The target was a phage tail protein from Enterobacteriaceae, possibly a single domain of it. Its site combined short strands and helices with long loops, offering aromatic and aliphatic side chains alongside exposed backbone groups.

Target sequence: MNYVYSAKNNVFFPVILLDSYKAAGWDTSDVVPVEESVQVEFTTYKKGKICTPGADGMPAWGDVPIVTPPHGDGDAVSPESLAL

Starting binder, a helical minibinder of 93 residues: SSERYELLLWFIQNAPSMIANFESVDDIDEDNISKETAKNIMKIFLKENIGEEEELYLDEYLKLIDEIDDDDIEIFKEELKENIKIVKEAKKQ

This is the structural model for those sequences.
Amino acid sequence: MNYVYSAKNNVFFPVILLDSYKAAGWDTSDVVPVEESVQVEFTTYKKGKICTPGADGMPAWGDVPIVTPPHGDGDAVSPESLAL
Amino acid sequence: SSERYELLLWFIQNAPSMIANFESVDDIDEDNISKETAKNIMKIFLKENIGEEEELYLDEYLKLIDEIDDDDIEIFKEELKENIKIVKEAKKQ
Repeated sequence: MNYVYSAKNNVFFPVILLDSYKAAGWDTSDVVPVEESVQVEFTTYKKGKICTPGADGMPAWGDVPIVTPPHGDGDAVSPESLAL
Repeated sequence: SSERYELLLWFIQNAPSMIANFESVDDIDEDNISKETAKNIMKIFLKENIGEEEELYLDEYLKLIDEIDDDDIEIFKEELKENIKIVKEAKKQ
């Protein structure tokens, strides 16, 4: 399956659904095509890592932001920190 | 724990590509997703996309998914709802 990457959204969209995401209100103005192997790599779950936009607008590996130390702010994970 | 947060971020980030490939999408009532259904979907997506080193600890990650609290699972249910609607609408053409 062919994919595009949006650095603004930090998301991979299937090319065949791109118009459907646009119609649903997603900003698709910055998408770039990516190889399937790139999509597979950067959608793989890796402990402590998260896909982030690189300087060239392509996917890159970053570190997961430290939201809380253990029990530091009451153990709650807020919706806003999850929307990152 | 931070690992539950990492998993939830990963699920939210990758929902479009994961739902696009989900064989059973037509069987889901996207307006009435139970937390059990959402957690089962998370487990399927993790098994399909877990890294080689992380796979050694798969059973521990599956337990972490079961332990995601109700407020966090509701966030993922909204992500599922939106992406499932988009996929189903695209099929209607």

All structures were computed, and the effect of each change was judged from a model's assessment of the interface, not from measurement. Below, replaced residues belong to the binder, and the residues they touch belong to the target.

Trial 1 made Y5->R and S17->I in helix 1 and D72->R in helix 4. Y5 had lain against V64, V67, V77, S81 and L82, S17 against Y3, and D72 against L82. The result was a better predicted binder and became the working design. I17 reached Q39 as well as Y3, while R5 only grazed V67 and R72 had no stable partner. The larger nonpolar side chain at 17 may have helped, but no replacement was tested alone.

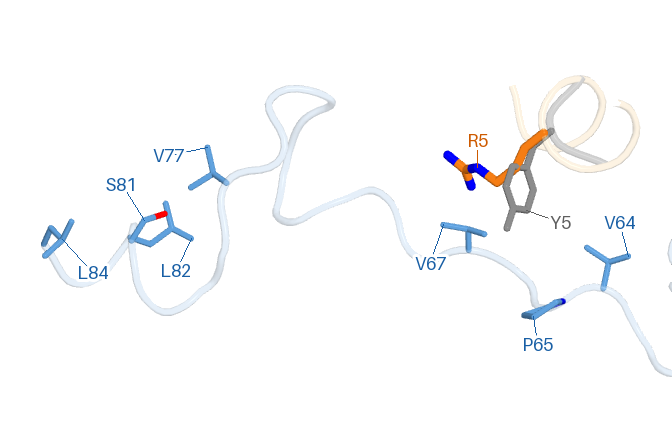
Y5->R is shown near target V64, V67 and L82, with the old side chain gray, the new one orange and target residues blue. Only one of the repeated predictions is pictured each time, with dashes for its possible hydrogen bonds; the text follows the consensus of the predictions, so the two can differ.

Trial 2 combined W10->F and P16->M in helix 1 with I50->N in a loop. W10 had hydrogen-bonded to the T43 backbone and covered T44 and Y45, P16 had met V11, F13 and Y21, and binder I50 had brushed T44 and Y45. The variant ranked far lower. The binder moved, M16 lost contact, and F10 lay against N10, T43 and C51. Phenylalanine lacks the indole NH, which probably cost an anchor.

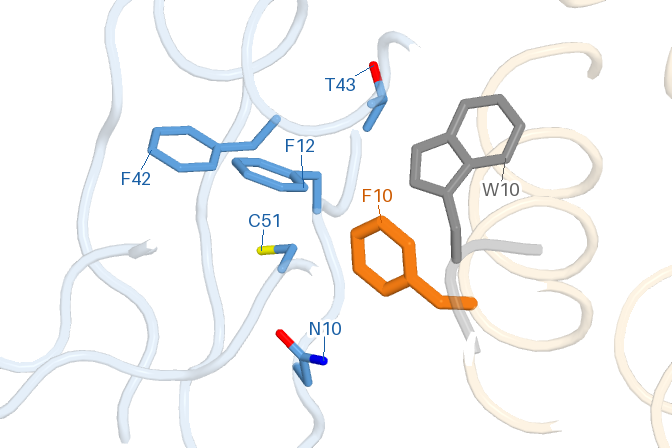
W10->F is shown near target N10, T43 and C51, with the old binder laid onto the new pose.

Trial 3 introduced L9->V, Q13->V, N21->M and N49->Y. L9 had touched target I50, while the other three had hydrogen-bonded to the C51 backbone, Y3 and the Y45 backbone, respectively. These replacements were predicted to be strongly deleterious. The model could not place the binder reliably, so lost polar side chains were only a possible explanation.

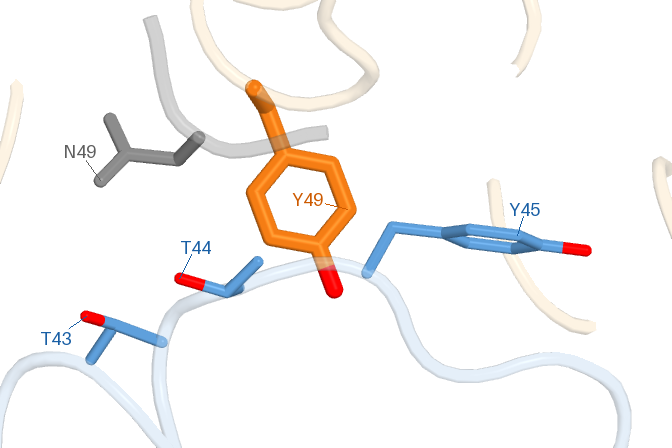
N49->Y is shown with target T43, T44 and Y45.

In trial 4 came R5->L, P16->I and E54->Y. R5 had skimmed V67, P16 had occupied the V11, F13 and Y21 patch, and E54 in helix 3 had lain along Y45 to K47, bonding to the K47 backbone. Binding was much less likely, by the model. The binder was displaced, and none of the new residues held a contact. Compact proline may have fitted its patch better than either isoleucine or methionine.

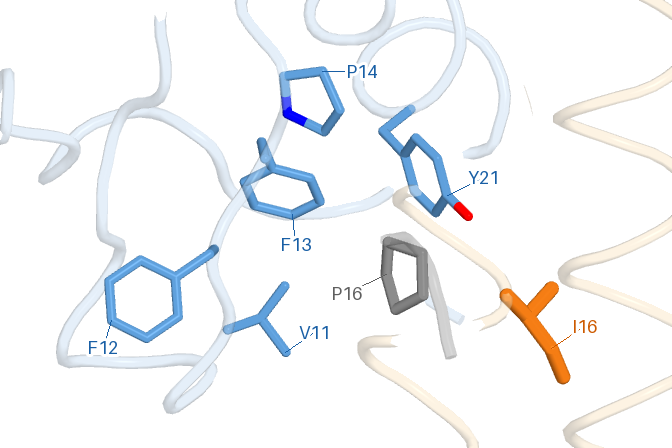
P16->I is shown with target V11, F13 and Y21.

Trial 5 tried R5->F, E6->W, W10->S and N83->L. Beyond the contacts of R5 and W10 already described, E6 had hydrogen-bonded to Y45 and the G48 backbone, and N83 to Y21. This was a far poorer predicted binder. In an altered pose, W6 bonded to the K49 backbone, S10 kept only Y45, and L83 touched Y21 and W26 without a hydrogen bond. Dismantling the polar network around target T43 to G48 was a likely cause.

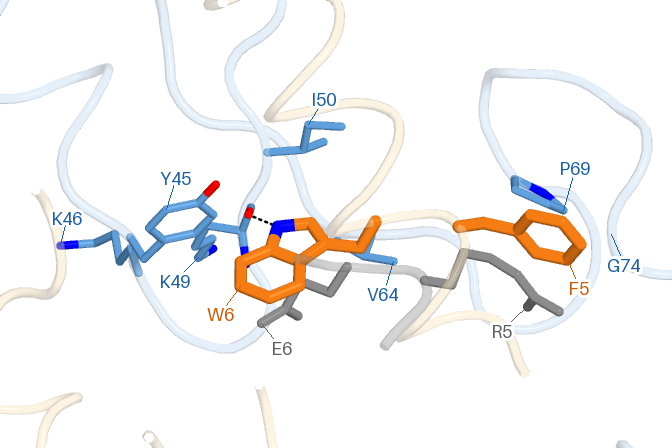
E6->W and R5->F are shown near target Y45, K49 and V64.

Trial 6 made L7->I and L9->F in helix 1, with E82->M and N83->H in helix 4. L7 had touched Y45 and L9 target I50, while E82 and N83 had hydrogen-bonded to W26 and Y21. The set was predicted to be beneficial, and all four were carried into the working design. F9 spanned target I50, V64, P65 and P79, and H83 kept the Y21 bond while adding W26. I7 stayed on Y45, and M82 on W26 without the bond. Fuller coverage of two hydrophobic patches plausibly explained the gain.

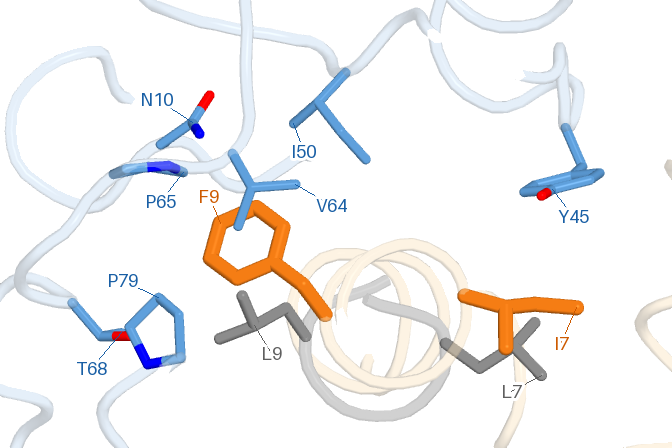
L9->F and L7->I are shown with target Y45, I50, V64, P65 and P79.

Trial 7 brought E3->A, N49->G and Y61->M. E3 had lightly met Y45 and K47, N49 had paired backbones with Y45, and Y61 had leaned on that tyrosine. The combination was expected to hurt badly. Yet G49 and M61 kept their contacts, and the losses, including binder R4 and R5 leaving L84 and V64, did not clearly explain so large a drop.

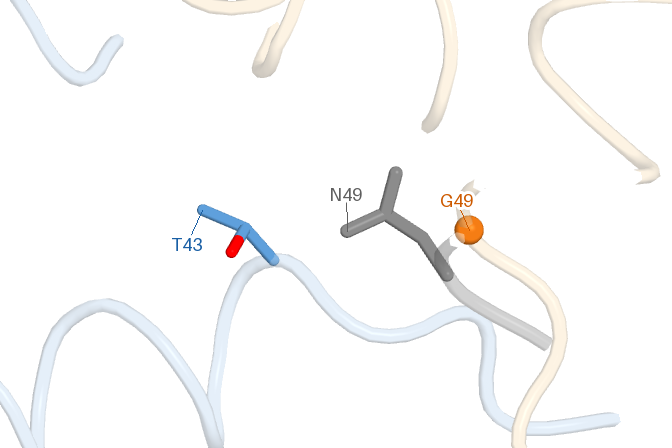
N49->G is shown near target T43.

Trial 8 joined E3->Q, R5->E, I50->F and E79->Q. R5 by now touched V64, P79 and A83, E79 touched V77, and E3 and binder I50 sat loosely beside Y45. The design ranked lower. F50 reached Y45, but E5 met only L84, and binder F9 left V64. Reversing the charge at 5 may have unsettled that nonpolar cluster.

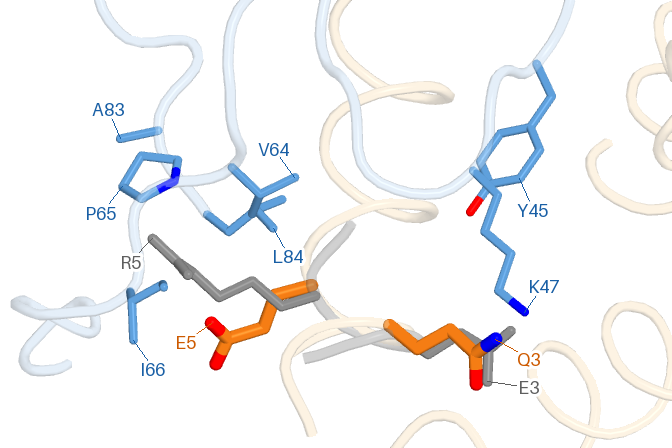
R5->E and E3->Q are shown with target K47, V64 and L84.

The replacements in trial 9 were F9->W, I50->K and E79->K. F9 had filled the patch around V64, binder I50 had grazed T44 and Y45, and E79 had rested on V77. The model made this variant far less likely to bind. The binder repositioned, neither lysine found a partner, and W9 kept V64 and P65 but traded target I50 and P79 for S81. The indole was perhaps too large for the original fit.

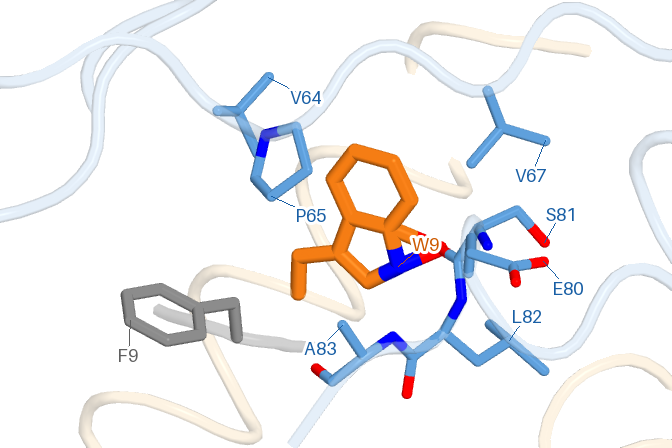
F9->W is shown with target V64, P65 and S81.

Trial 10 tested W10->L, Q13->M and R72->V. These positions had hydrogen-bonded to the backbones of T43, C51 and S81, respectively. A much poorer predicted binder resulted. The pose changed, L10 touched only target I50, and M13 and V72 were unengaged. None of the new side chains could donate a conventional hydrogen bond, which probably mattered against exposed backbone.

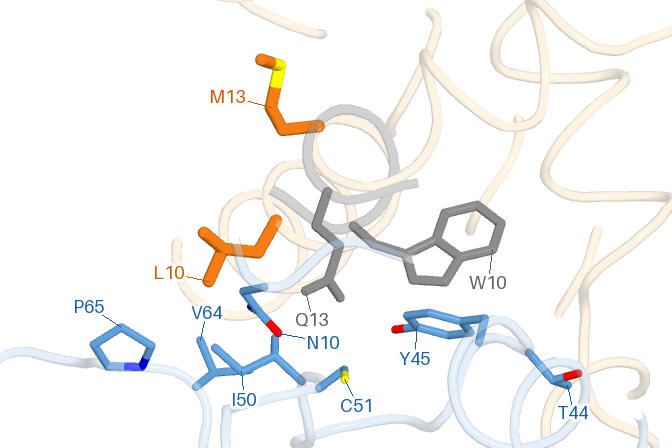
W10->L and Q13->M are shown with target Y45, I50 and C51.

Trial 11 made E6->R, L8->M and E54->A. E6 had bonded to Y45 and G48, L8 had touched L82, and E54 had bonded to the K47 backbone. The predicted effect was deleterious. R6 kept the G48 bond and gained a salt bridge to D63 but lost the Y45 bond, A54 lost its bond, and M8 made only slight contact. The new ion pair apparently did not repay those losses.

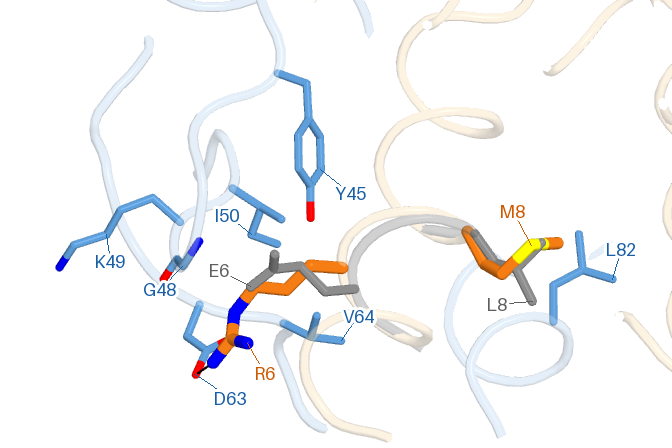
E6->R and L8->M are shown with target Y45, G48, D63 and L82.

Trial 12 combined F9->Y, I75->M and E79->R. F9 had bridged target I50, V64, P65 and P79, while I75 and E79 had shared V77. It ranked far below the working design. All three new residues lacked stable contacts in a rearranged complex. A tyrosine hydroxyl may have suited the nonpolar patch poorly, though the helix 4 changes could also have been responsible.

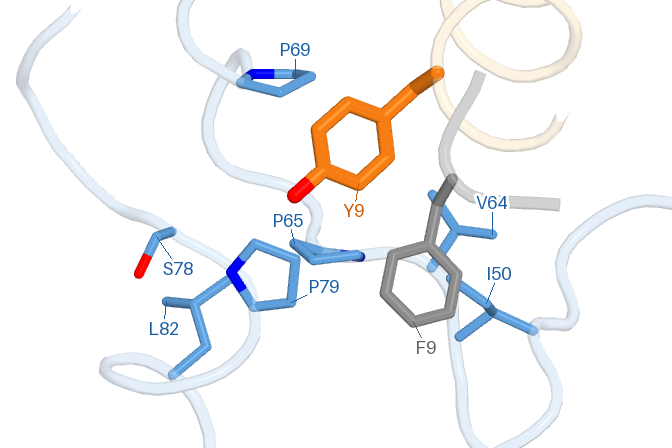
F9->Y is shown with target I50, V64, P65 and P79.

Trial 13 applied F9->T, I12->Y, I50->F and E79->L. F9 had occupied that same patch, I12 and E79 had touched V77, and binder I50 had skirted T44 and Y45. These changes were expected to hurt. Y12 spread over V11, S78, P79 and L82, and F50 met Y45, but T9 retained only target I50. Threonine was probably too small to bridge the patch.

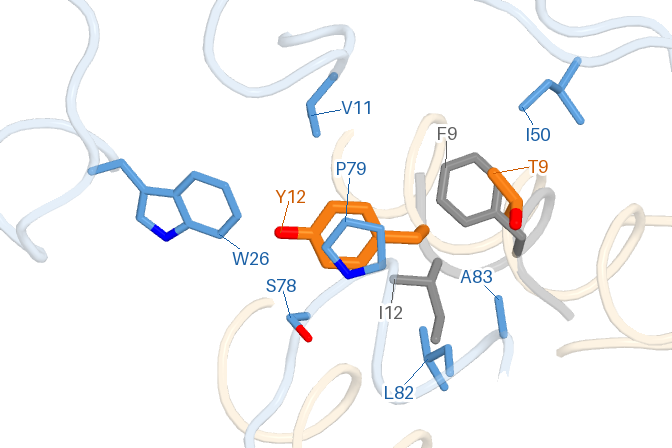
F9->T and I12->Y are shown with target V11, I50, P79 and L82.

In trial 14 the replacements were R4->L, E6->D and R72->Y. R4 had touched L84, E6 had bonded to Y45 and G48, and R72 had bonded to S81 beside L82. The variant was a poorer predicted binder. L4 and Y72 lost contact, and D6 kept the G48 bond but not the Y45 bond, suggesting that charge alone was insufficient at 6.

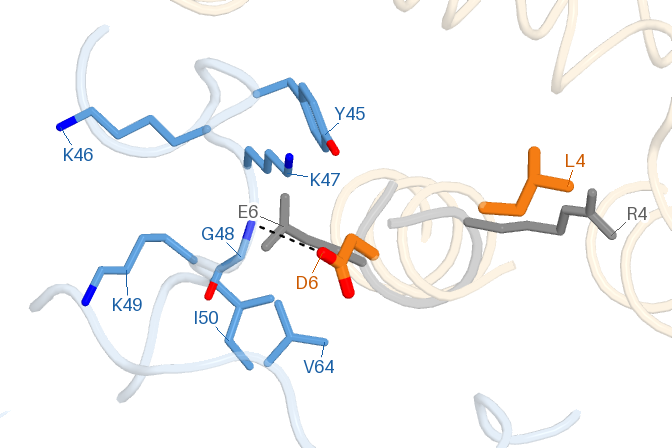
E6->D and R4->L are shown with target Y45, G48 and V64.

Trial 15 introduced E6->Q, G51->Y, E54->D and H83->Y. E6, G51 and E54 had all hydrogen-bonded to the Y45 to G48 segment, and H83 to Y21. Its ranking was far lower. No dependable arrangement emerged, so the cause was uncertain, although three partners of one target loop had changed together.

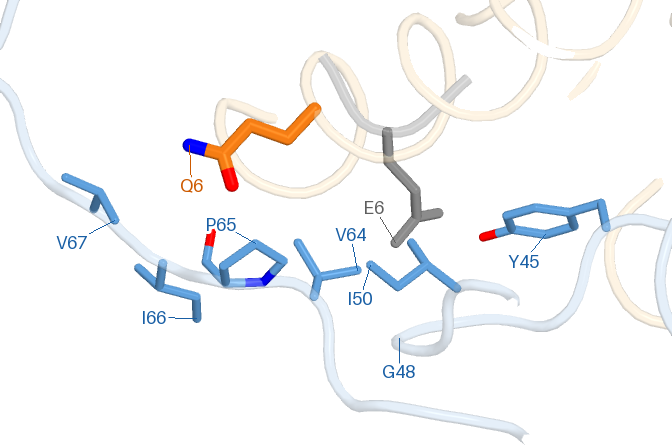
E6->Q is shown with target Y45, G48 and V64.

Trial 16 made R5->K, N14->G, Y61->M and R72->A. R5 had touched V64, P79 and A83, N14 had touched T43, Y61 had touched Y45, and R72 had bonded to S81. This design was less likely to bind, by the model. K5 gained bonds to the P65 and I66 backbones and M61 kept Y45, but G14 scarcely reached T43 and A72 lost contact. Trimming those two side chains may have outweighed the gain.

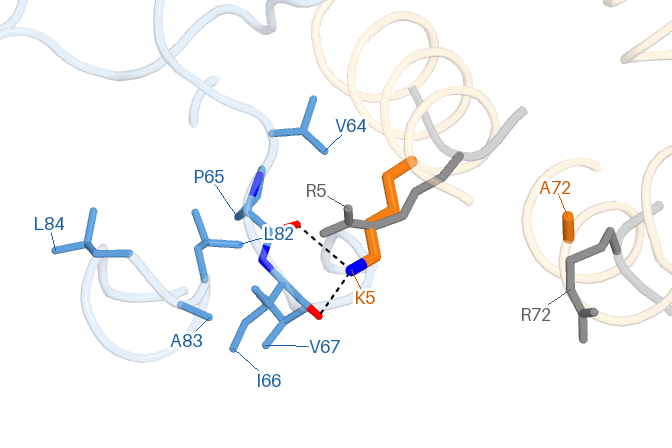
R5->K and R72->A are shown with target V64, P65, I66 and L82.

Trial 17 tried R4->K, L46->Y, Y61->E and R72->E. L46 and Y61 had flanked Y45, while the arginines had held the target's tail, R4 at L84 and R72 at S81 and L82. The prediction was strongly deleterious. The binder sat differently, K4 and E72 were disengaged, and Y46 hardly met Y45. E61 still touched Y45, but a carboxylate was probably a poor substitute for an aromatic neighbor.

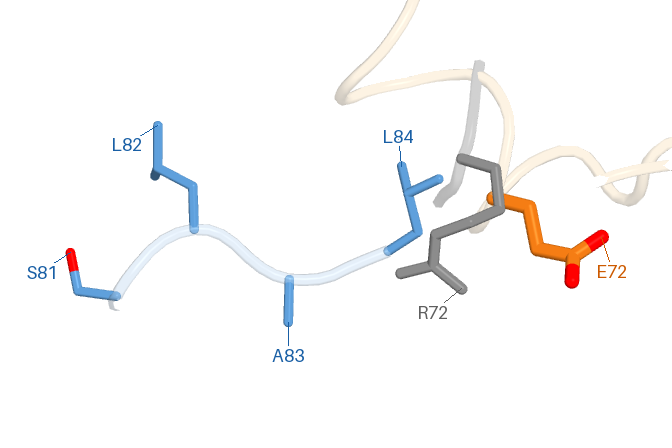
R72->E is shown with target S81, L82 and L84.

Trial 18 combined E6->S, I7->V, W10->F and I12->V. E6 had bonded to Y45 and G48, I7 had touched Y45, W10 had bonded to T43, and I12 had touched V77. The variant ranked lower. S6 preserved both hydrogen bonds but covered less surface, F10 kept only Y45, V7 stayed on Y45, and V12 moved to P79. Smaller side chains and the missing indole bond likely weakened the predicted interface.

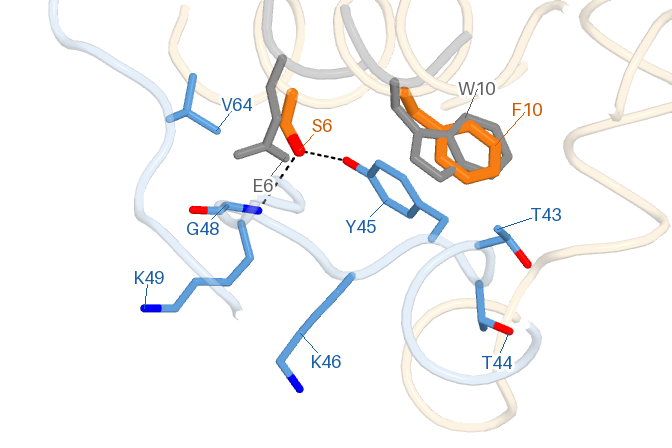
E6->S and W10->F are shown with target T43, Y45 and G48.

The best design was that of trial 6, carrying Y5->R, L7->I, L9->F, S17->I, D72->R, E82->M and N83->H. It ranked far above the start, with a confidently predicted interface.

Final sequence: SSERREILFWFIQNAPIMIANFESVDDIDEDNISKETAKNIMKIFLKENIGEEEELYLDEYLKLIDEIDDDRIEIFKEELKMHIKIVKEAKKQ

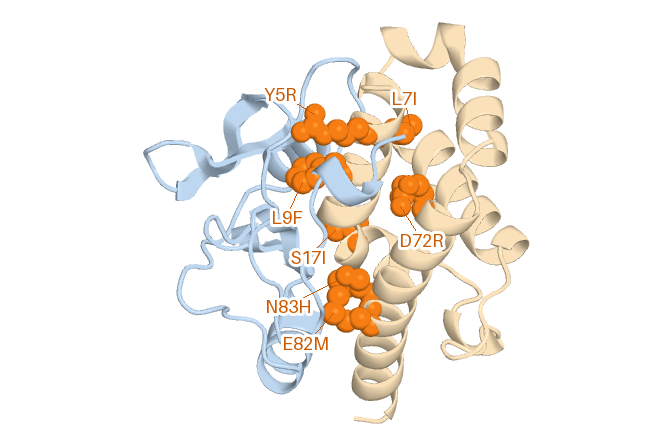
The final complex is shown with the target pale blue, the binder pale orange and side chains that differ from the start as orange spheres.

Since replacements always came in groups, single-position preferences remained inferences. The predictions favored a binder that surrounded target Y45 and hydrogen-bonded to the nearby backbone, using glutamate at 6 and 54, tryptophan at 10, and the backbones of 49 and 51, with nonpolar support from 7, 46 and 61. They favored phenylalanine at 9 across target I50, V64, P65 and P79, glutamine at 13 for the C51 backbone, and arginines at 4, 5 and 72 along the target's C-terminal stretch. Elsewhere they favored compact proline at 16, isoleucine at 17, and methionine at 82 with histidine at 83 against target W26 and Y21. They disfavored designs that put a larger or more polar residue at 9, shrank 10, replaced glutamate 6, or exchanged hydrogen-bonding side chains for purely hydrophobic ones where the target presented its backbone.